Researcher: The target is Exosporium protein C from Paenibacillus, possibly a single domain of it: MTQVVDFSKSSISSFSQTISVPVLGAPSSNTLTQFGLATAQGGSVLLNASVGVQTTLGSPDLLFTILRGAAAIFSIRASALNAGQFDPISFSYVDSNVPAGYFAYTLTVSIVNNAALNSANLVGPVDFSGLSLV

The starting design is a minibinder of 77 residues: SQRFRFLFEFFKGVSPREFVSVTEQVMEIWQRKSPNDAPEEFARFKRNVQRFKNNPPEGTMRRFMRPFHRFFFEPHQ

Predicted structure:
């Protein structure tokens, strides 16, 4: 029988254009949001994220990263549309065979292709959730 | 959506009764942690848990899961 160890989520906004924050160029990154989550040894964490962005210059490549504690466990690169365009970016990941404990799960973003020529703003929504199962 | 498809693929091998048990456990955790965060969405989630406990909906597993997907994976006001 599947047991729920914990559930957490963190949101900044449920609506687009309620925030406007520049995405930083690598090696810098924005910490979008985070939550604490209890885990059981060998369990699984179902992770989901949704991030609204707007390209402001060029064609930025955005690298989203999920960390468990200090460890980067997942990343995904999303190529943005033309300047002025709004992109809802969403993705999911299963963090499998996790150690037991209580961890911060952190969502970050960075522009990885020449931030002098490619820029974007975080405009919302920003949602990040984890469902810890064993 | 991709997130709904993700949820469906993860739980498709689980009985409706097991899925309702998962949602009930989430409800109990959230009641302790942050019952006032998005309270109308949480109230809707609680009503769905009760409804499915008493009378699991007919249809594909995808249809069982749709009302719960919003609470798990969507932003709240």
């Amino acid at each position: 029988m599947t047991q729920v160890v914990d559930f957490s989520k963190s949101s900044i906004s449920s609506f687009s254009q309620t925030i406007s924050v520049p995405v930083l160029g690598a090696p810098s990154s924005n910490t979008l949001t985070q939550f604490g989550l209890a885990t059981a040894q060998g369990g699984s964490v179902l992770l989901n994220a949704s991030v609204g962005v707007q390209t402001t210059l060029g064609s930025p490549d955005l690298l989203f990263t999920i960390l468990r504690g200090a460890a980067a466990i997942f990343s995904i690169r999303a190529s943005a549309l033309n300047a002025g365009q709004f992109d809802p970016i969403s993705f999911s990941y299963v963090d499998s065979n996790v150690p037991a404990g209580y961890f911060a799960y952190t969502l970050t973003v960075s522009i990885v292709n020449n931030a002098a020529l490619n820029s974007a703003n975080l405009v919302g929504p920003v949602d990040f959730s984890g469902l810890s199962l064993v | 959506s991709q997130r709904f498809r993700f949820l469906f693929e993860f739980f498709k091998g689980v009985s409706p009764r097991e899925f309702v048990s998962v949602t009930e456990q989430v409800m109990e955790i959230w009641q302790r942690k942050s019952p006032n965060d998005a309270p109308e969405e949480f109230a809707r989630f609680k009503r769905n848990v009760q409804r499915f406990k008493n009378n699991p909906p007919e249809g594909t597993m995808r249809r069982f899961m749709r009302p719960f997907h919003r609470f798990f994976f969507e932003p709240h006001q």

Where does it sit on the target?

Modeller: It lies across a surface made mostly of strands. Binder helix 1 covers a hydrophobic patch that includes target Leu46, Val94, Leu131 and Leu133. Helix 2 follows the target's N-terminal stretch from Met1 to Lys9, and helix 4 reaches target Phe7 and Asn48. These structures and all the effects on binding are computed predictions, not measurements. Each variant is compared with the parent sequence, meaning the best design so far.

Researcher: What does F73H do in helix 4?

Modeller: It is predicted to weaken binding. Binder Phe73 rests against target Asn48, whereas the smaller, more polar histidine finds no lasting partner. The binder also shifts, moving its Phe6 away from target Ser92, Tyr93 and Val94. The parent sequence stays.

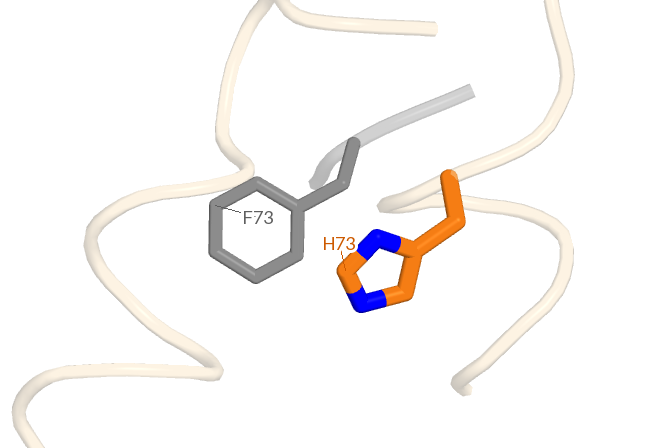
F73H with the old binder laid onto the new pose, the old side chain gray and the new one orange; target residues, blue in close-ups, are too distant to appear here. Dashes in these pictures mark polar contacts in a single prediction; the text goes by what most predictions agree on, which may be fewer bonds.

Researcher: And F6T, in helix 1?

Modeller: Predicted binding is stronger, and F6T enters the parent sequence. Binder Phe6 spans target Leu46, Ser92, Tyr93 and Val94, while threonine keeps only Ser92. Nearby, binder Arg3 gains target Phe91, and binder Phe10 gains target Ser44. Removing the bulky ring may let the helix settle better against the strands.

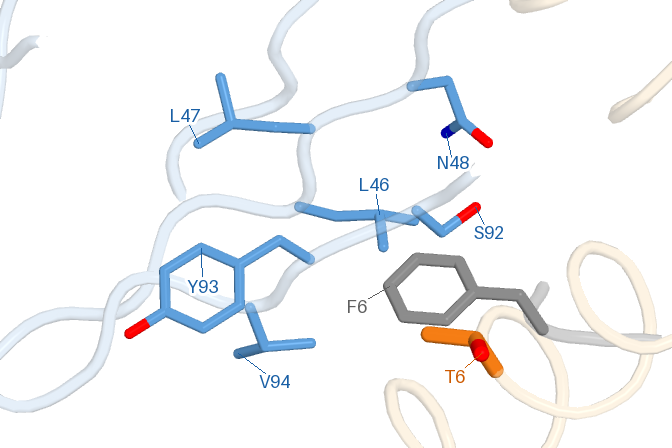
F6T beside target Leu46, Ser92, Tyr93 and Val94.

Researcher: How does W30Y fare in helix 2?

Modeller: It is predicted to be neutral and is not kept. Binder Trp30 lies against target Phe7 and Lys9, while tyrosine only grazes Phe7. The larger ring's extra reach seems dispensable.

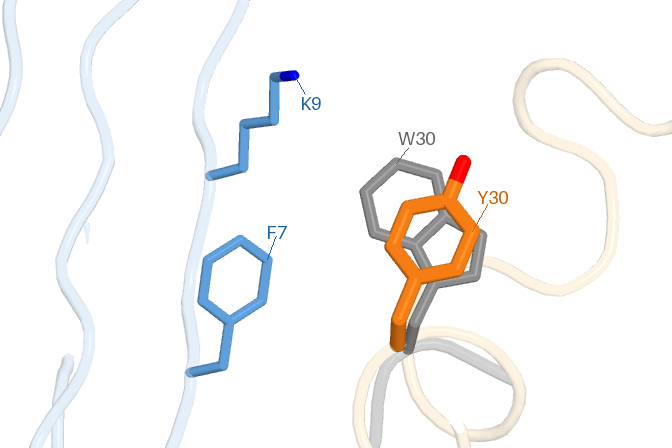
W30Y with target Phe7 and Lys9.

Researcher: What about F11V, in helix 1?

Modeller: That variant is far less likely to bind, by the model. Binder Phe11 meets target Leu131 and Leu133, but valine makes no stable contact, and neighbouring binder Phe10 loses target Leu46 and Ser44. Valine is hydrophobic too, but probably too short to reach the leucines.

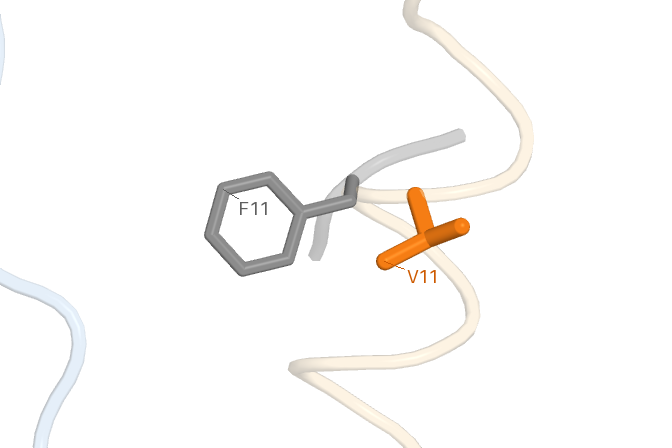
F11V, with the old binder overlaid on the new pose and no target residue near enough to draw.

Researcher: What happens with F73N?

Modeller: It ranks far lower. In the current parent sequence, binder Phe73 nestles among target Phe7, Leu46, Asn48, Ser129 and Leu131. Asparagine merely brushes Asn48, and binder Phe72 loses its contacts with target Phe7 and Lys9. A small amide appears to be a poor substitute for a ring in this largely nonpolar spot.

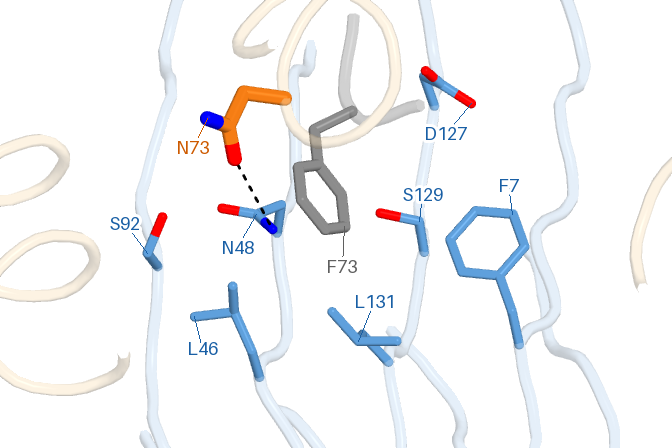
F73N among target Phe7, Leu46, Asn48, Ser129 and Leu131.

Researcher: And I29P, in helix 2?

Modeller: It is predicted to be strongly deleterious. Binder Ile29 touches target Asp6 and Phe7, and proline retains Phe7, so the contacts explain little. Proline lacks the backbone NH that a helix uses for hydrogen bonding, and it may distort helix 2.

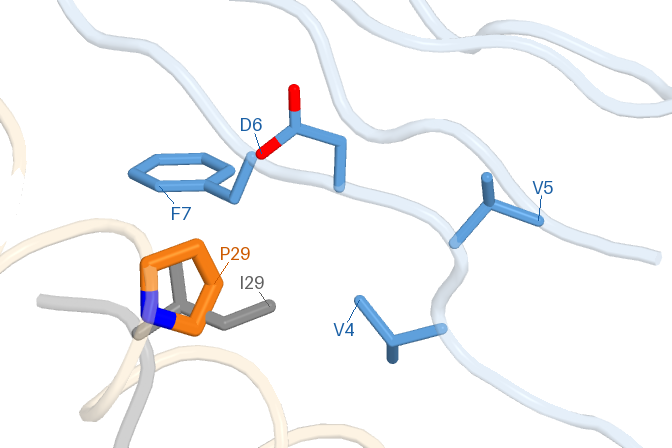
I29P alongside target Val4, Val5, Asp6 and Phe7.

Researcher: How does the pair V26A/F73M do?

Modeller: Predicted binding is much weaker. In helix 2, binder Val26 sits against target Val4 and Phe7, which alanine only skims. Binder Met73 keeps just target Asn48 from the ring's former partners. Both replacements reduce hydrophobic packing, and their effects cannot be separated.

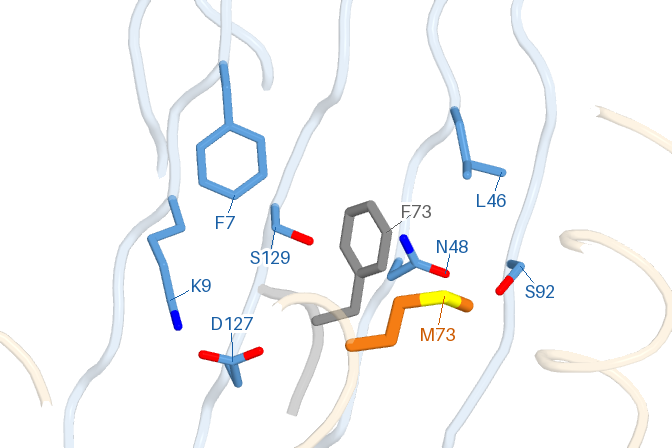
F73M with target Phe7, Leu46, Asn48 and Ser129.

Researcher: What does Q25Y do in helix 2?

Modeller: It is predicted to weaken binding greatly. Binder Gln25 lies against target Val4 and hydrogen-bonds to its backbone. The variant cannot be placed reliably on the target, so its contacts are unknown. A bulky ring may simply not fit beside that strand.

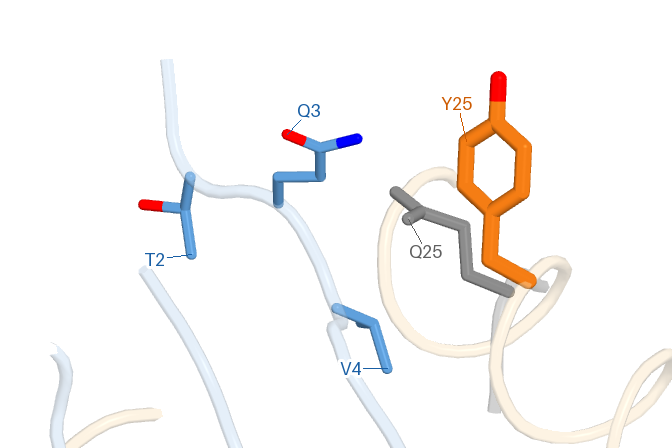
The Q25Y variant laid onto the earlier design's pose, near target Thr2, Gln3 and Val4.

Researcher: And R3P/F73Y?

Modeller: This variant ranks far lower, so the parent sequence still carries only F6T. Binder Arg3 contacts target Ser90 and Phe91, while proline keeps Ser90 alone. Binder Tyr73 retains only target Asn48. Its hydroxyl may be unwelcome near the target's leucines, or proline may disturb helix 1; either could contribute.

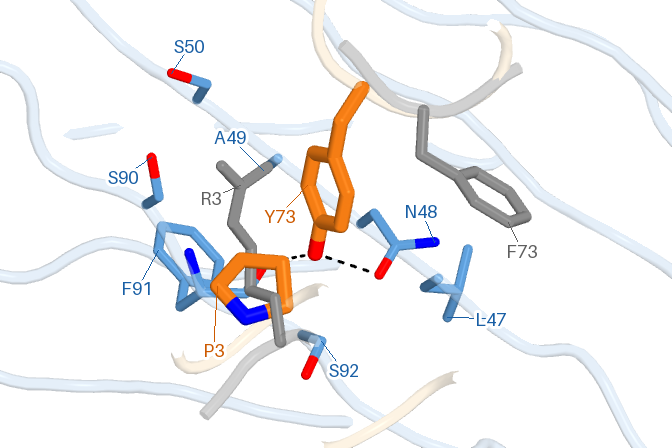
R3P/F73Y with target Asn48, Ser50, Ser90, Phe91 and Ser92.

Researcher: What comes of V26T/S34Y?

Modeller: It is predicted to strengthen binding, and both replacements are carried forward. Binder Thr26 keeps target Phe7 and trades Val4 for Leu131. In a binder loop, Ser34 has no regular partner, but tyrosine lies along target Phe7, Ser8 and Lys9 and hydrogen-bonds to the Lys9 backbone. Binder Asp37 also gains a salt bridge to that lysine. The added loop contacts are a plausible cause, though neither replacement is assessed alone.

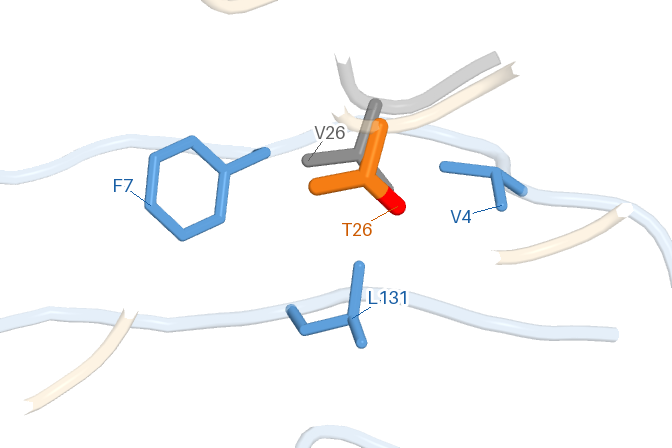
V26T next to target Val4, Phe7 and Leu131.

Researcher: What about P57N, in a loop?

Modeller: It is predicted to be beneficial and joins the parent sequence. Neither proline nor asparagine at binder position 57 touches the target consistently, so the contacts do not explain the gain.

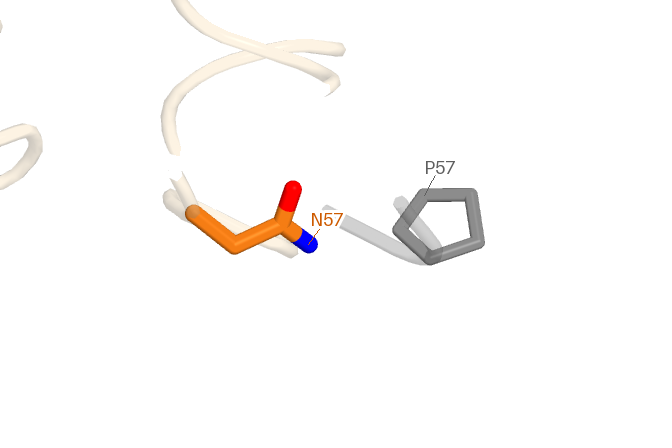
P57N, with the old binder superposed on the new pose and no target residue within drawing range.

Researcher: And the loop replacement D37E?

Modeller: Predicted binding is about the same, so the parent sequence stands. Binder Glu37 loses aspartate's packing against target Lys9 but preserves the salt bridge. The flexible lysine can presumably accommodate either length of acid.

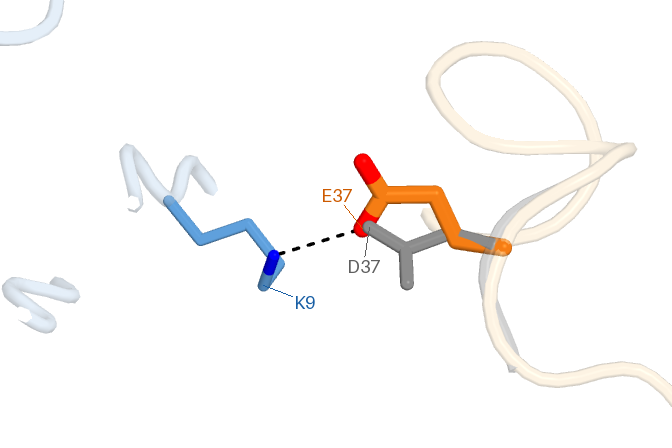
D37E with target Lys9.

Researcher: How does R3Q/N48Q compare?

Modeller: It ranks about level and is not adopted. Binder Gln3 keeps arginine's contacts with target Ser90 and Phe91, suggesting that the charge is unnecessary. The binder's own residue 48, in helix 3, has no persistent contact as either amide. A hydrogen bond that binder Thr6 makes to target Ser92 in this parent sequence disappears without evident cost.

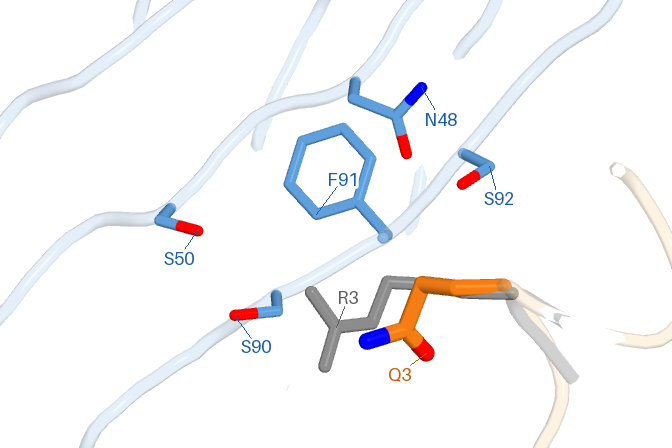
R3Q near target Ser90, Phe91 and Ser92.

Researcher: What does T6I/T26A do?

Modeller: The pair is predicted to be neutral, and both threonines stay. Binder Ile6 still touches target Ser92, without the hydrogen bond, so compact shape may matter more there than the hydroxyl. Binder Ala26 gives up threonine's packing against target Phe7 and Leu131 for glancing contact with Val4 and Leu131.

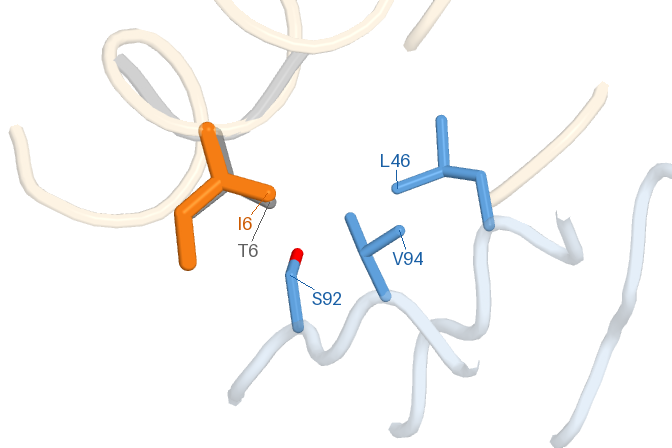
T6I beside target Leu46, Ser92 and Val94.

Researcher: And D37Y?

Modeller: By the model, it is about as likely to bind, and it is not retained. Binder Tyr37 loses the salt bridge but still leans on target Lys9, adding a hydrogen bond to target Ser11. Either the new contacts compensate or the salt bridge contributes little.

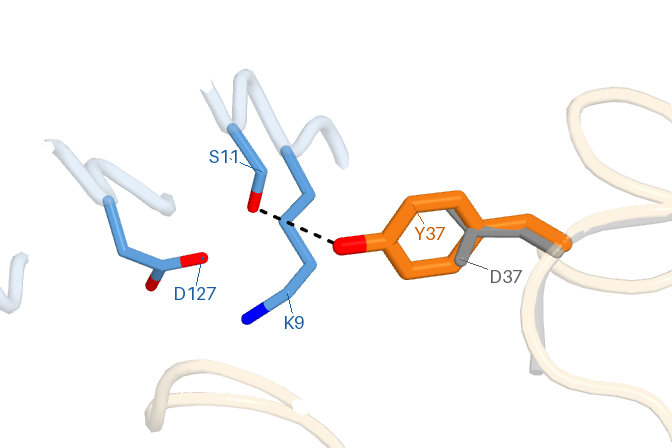
D37Y with target Lys9, Ser11 and Asp127.

Researcher: What happens with R3A/Q25V?

Modeller: Predicted binding hardly changes, and neither replacement is kept. Binder Ala3 leaves target Ser90 and Phe91 and only brushes Asn48 and Ser92. Binder Val25 stays against target Val4 without glutamine's hydrogen bond. That suggests the trouble with Q25Y is bulk more than the loss of this bond.

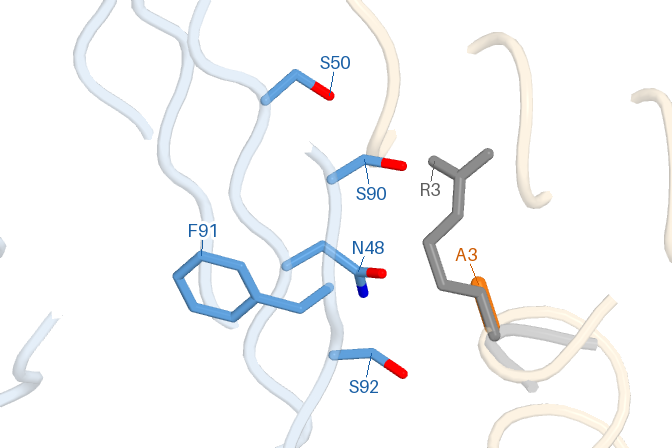
R3A near target Asn48, Ser90, Phe91 and Ser92.

Researcher: How does F10Y fare in helix 1?

Modeller: It ranks alongside the parent sequence, which stays. Binder Phe10 covers target Ser44, Val45, Leu46, Val94 and Leu133. Tyrosine keeps all but Val45 and hydrogen-bonds to Ser44. The hydroxyl is probably tolerated because it finds a polar partner at the patch's edge.

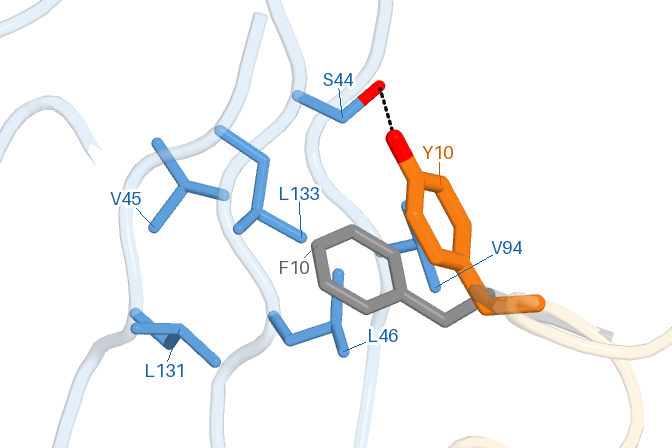
F10Y among target Ser44, Val45, Leu46, Val94 and Leu133.

Researcher: And T26A/R47Q?

Modeller: This pair is predicted to be neutral and is set aside. Binder Ala26 again loses target Phe7 and only skims Val4 and Leu131. Binder residue 47, in helix 3, has no stable target partner before or after. Position 26 appears forgiving in this background.

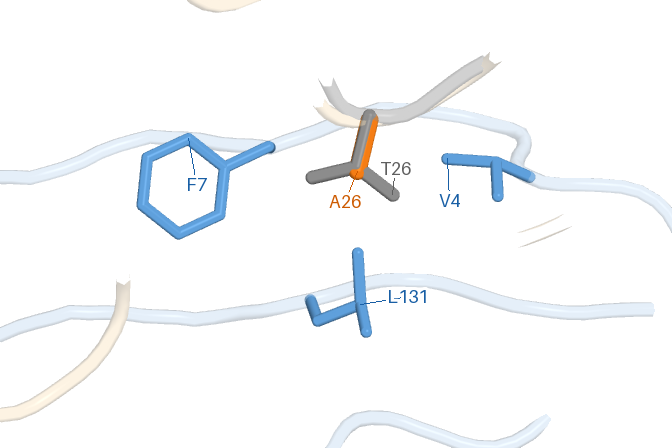
T26A with target Val4, Phe7 and Leu131.

Researcher: What about Q77W, at the binder's C-terminus?

Modeller: Predicted binding is essentially unchanged, so glutamine stays. Binder Gln77 grazes target Phe15, whereas tryptophan rests on target Phe86 and Pro125. Extra contact at a possibly mobile chain end may be worth little.

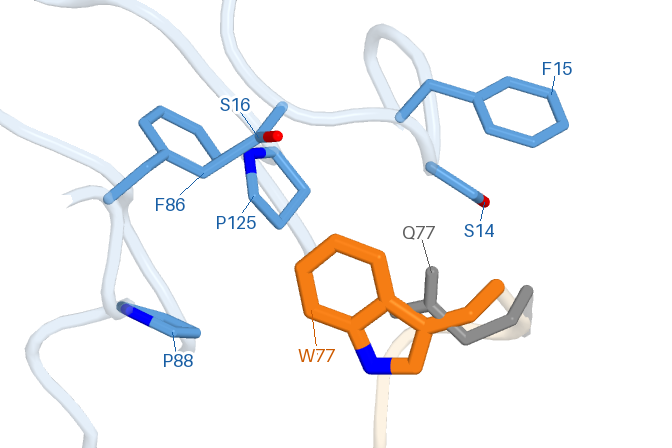
Q77W near target Phe15, Phe86 and Pro125.

Researcher: Which design is best overall?

Modeller: The one carrying F6T/V26T/S34Y/P57N ranks far higher than the start, and its interface is predicted with confidence. Its sequence is: SQRFRTLFEFFKGVSPREFVSVTEQTMEIWQRKYPNDAPEEFARFKRNVQRFKNNPNEGTMRRFMRPFHRFFFEPHQ

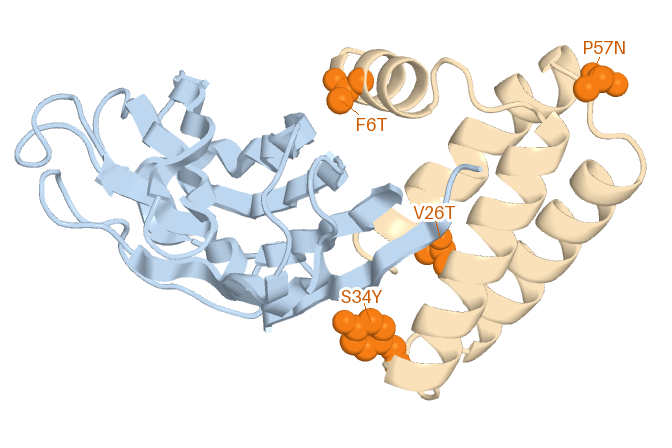
The whole final complex, with the target pale blue, the binder pale orange and the side chains that differ from the start as orange spheres.

Researcher: What does this target want from a binder?

Modeller: The predictions favor aromatic cover for the patch around target Leu46, Leu131 and Leu133: phenylalanine at binder positions 11 and 73, and phenylalanine or tyrosine at 10. Beside them, binder position 6 does better with a compact residue such as threonine than with phenylalanine.

Along target Val4 to Lys9, they favor an unbroken helix 2 carrying Ile29, with binder Thr26 and Tyr34 as a pair. Binder Lys33 forms a salt bridge with target Asp6 there, though no variant probes it. Binder Asn57 is favored for reasons that remain unclear, while positions 3, 30, 37 and 77 allow some latitude.

The predictions argue against valine at binder position 11, tyrosine at 25, proline at 29, and histidine or asparagine at 73. Methionine and tyrosine at 73 are also suspect, although each appears only alongside another replacement.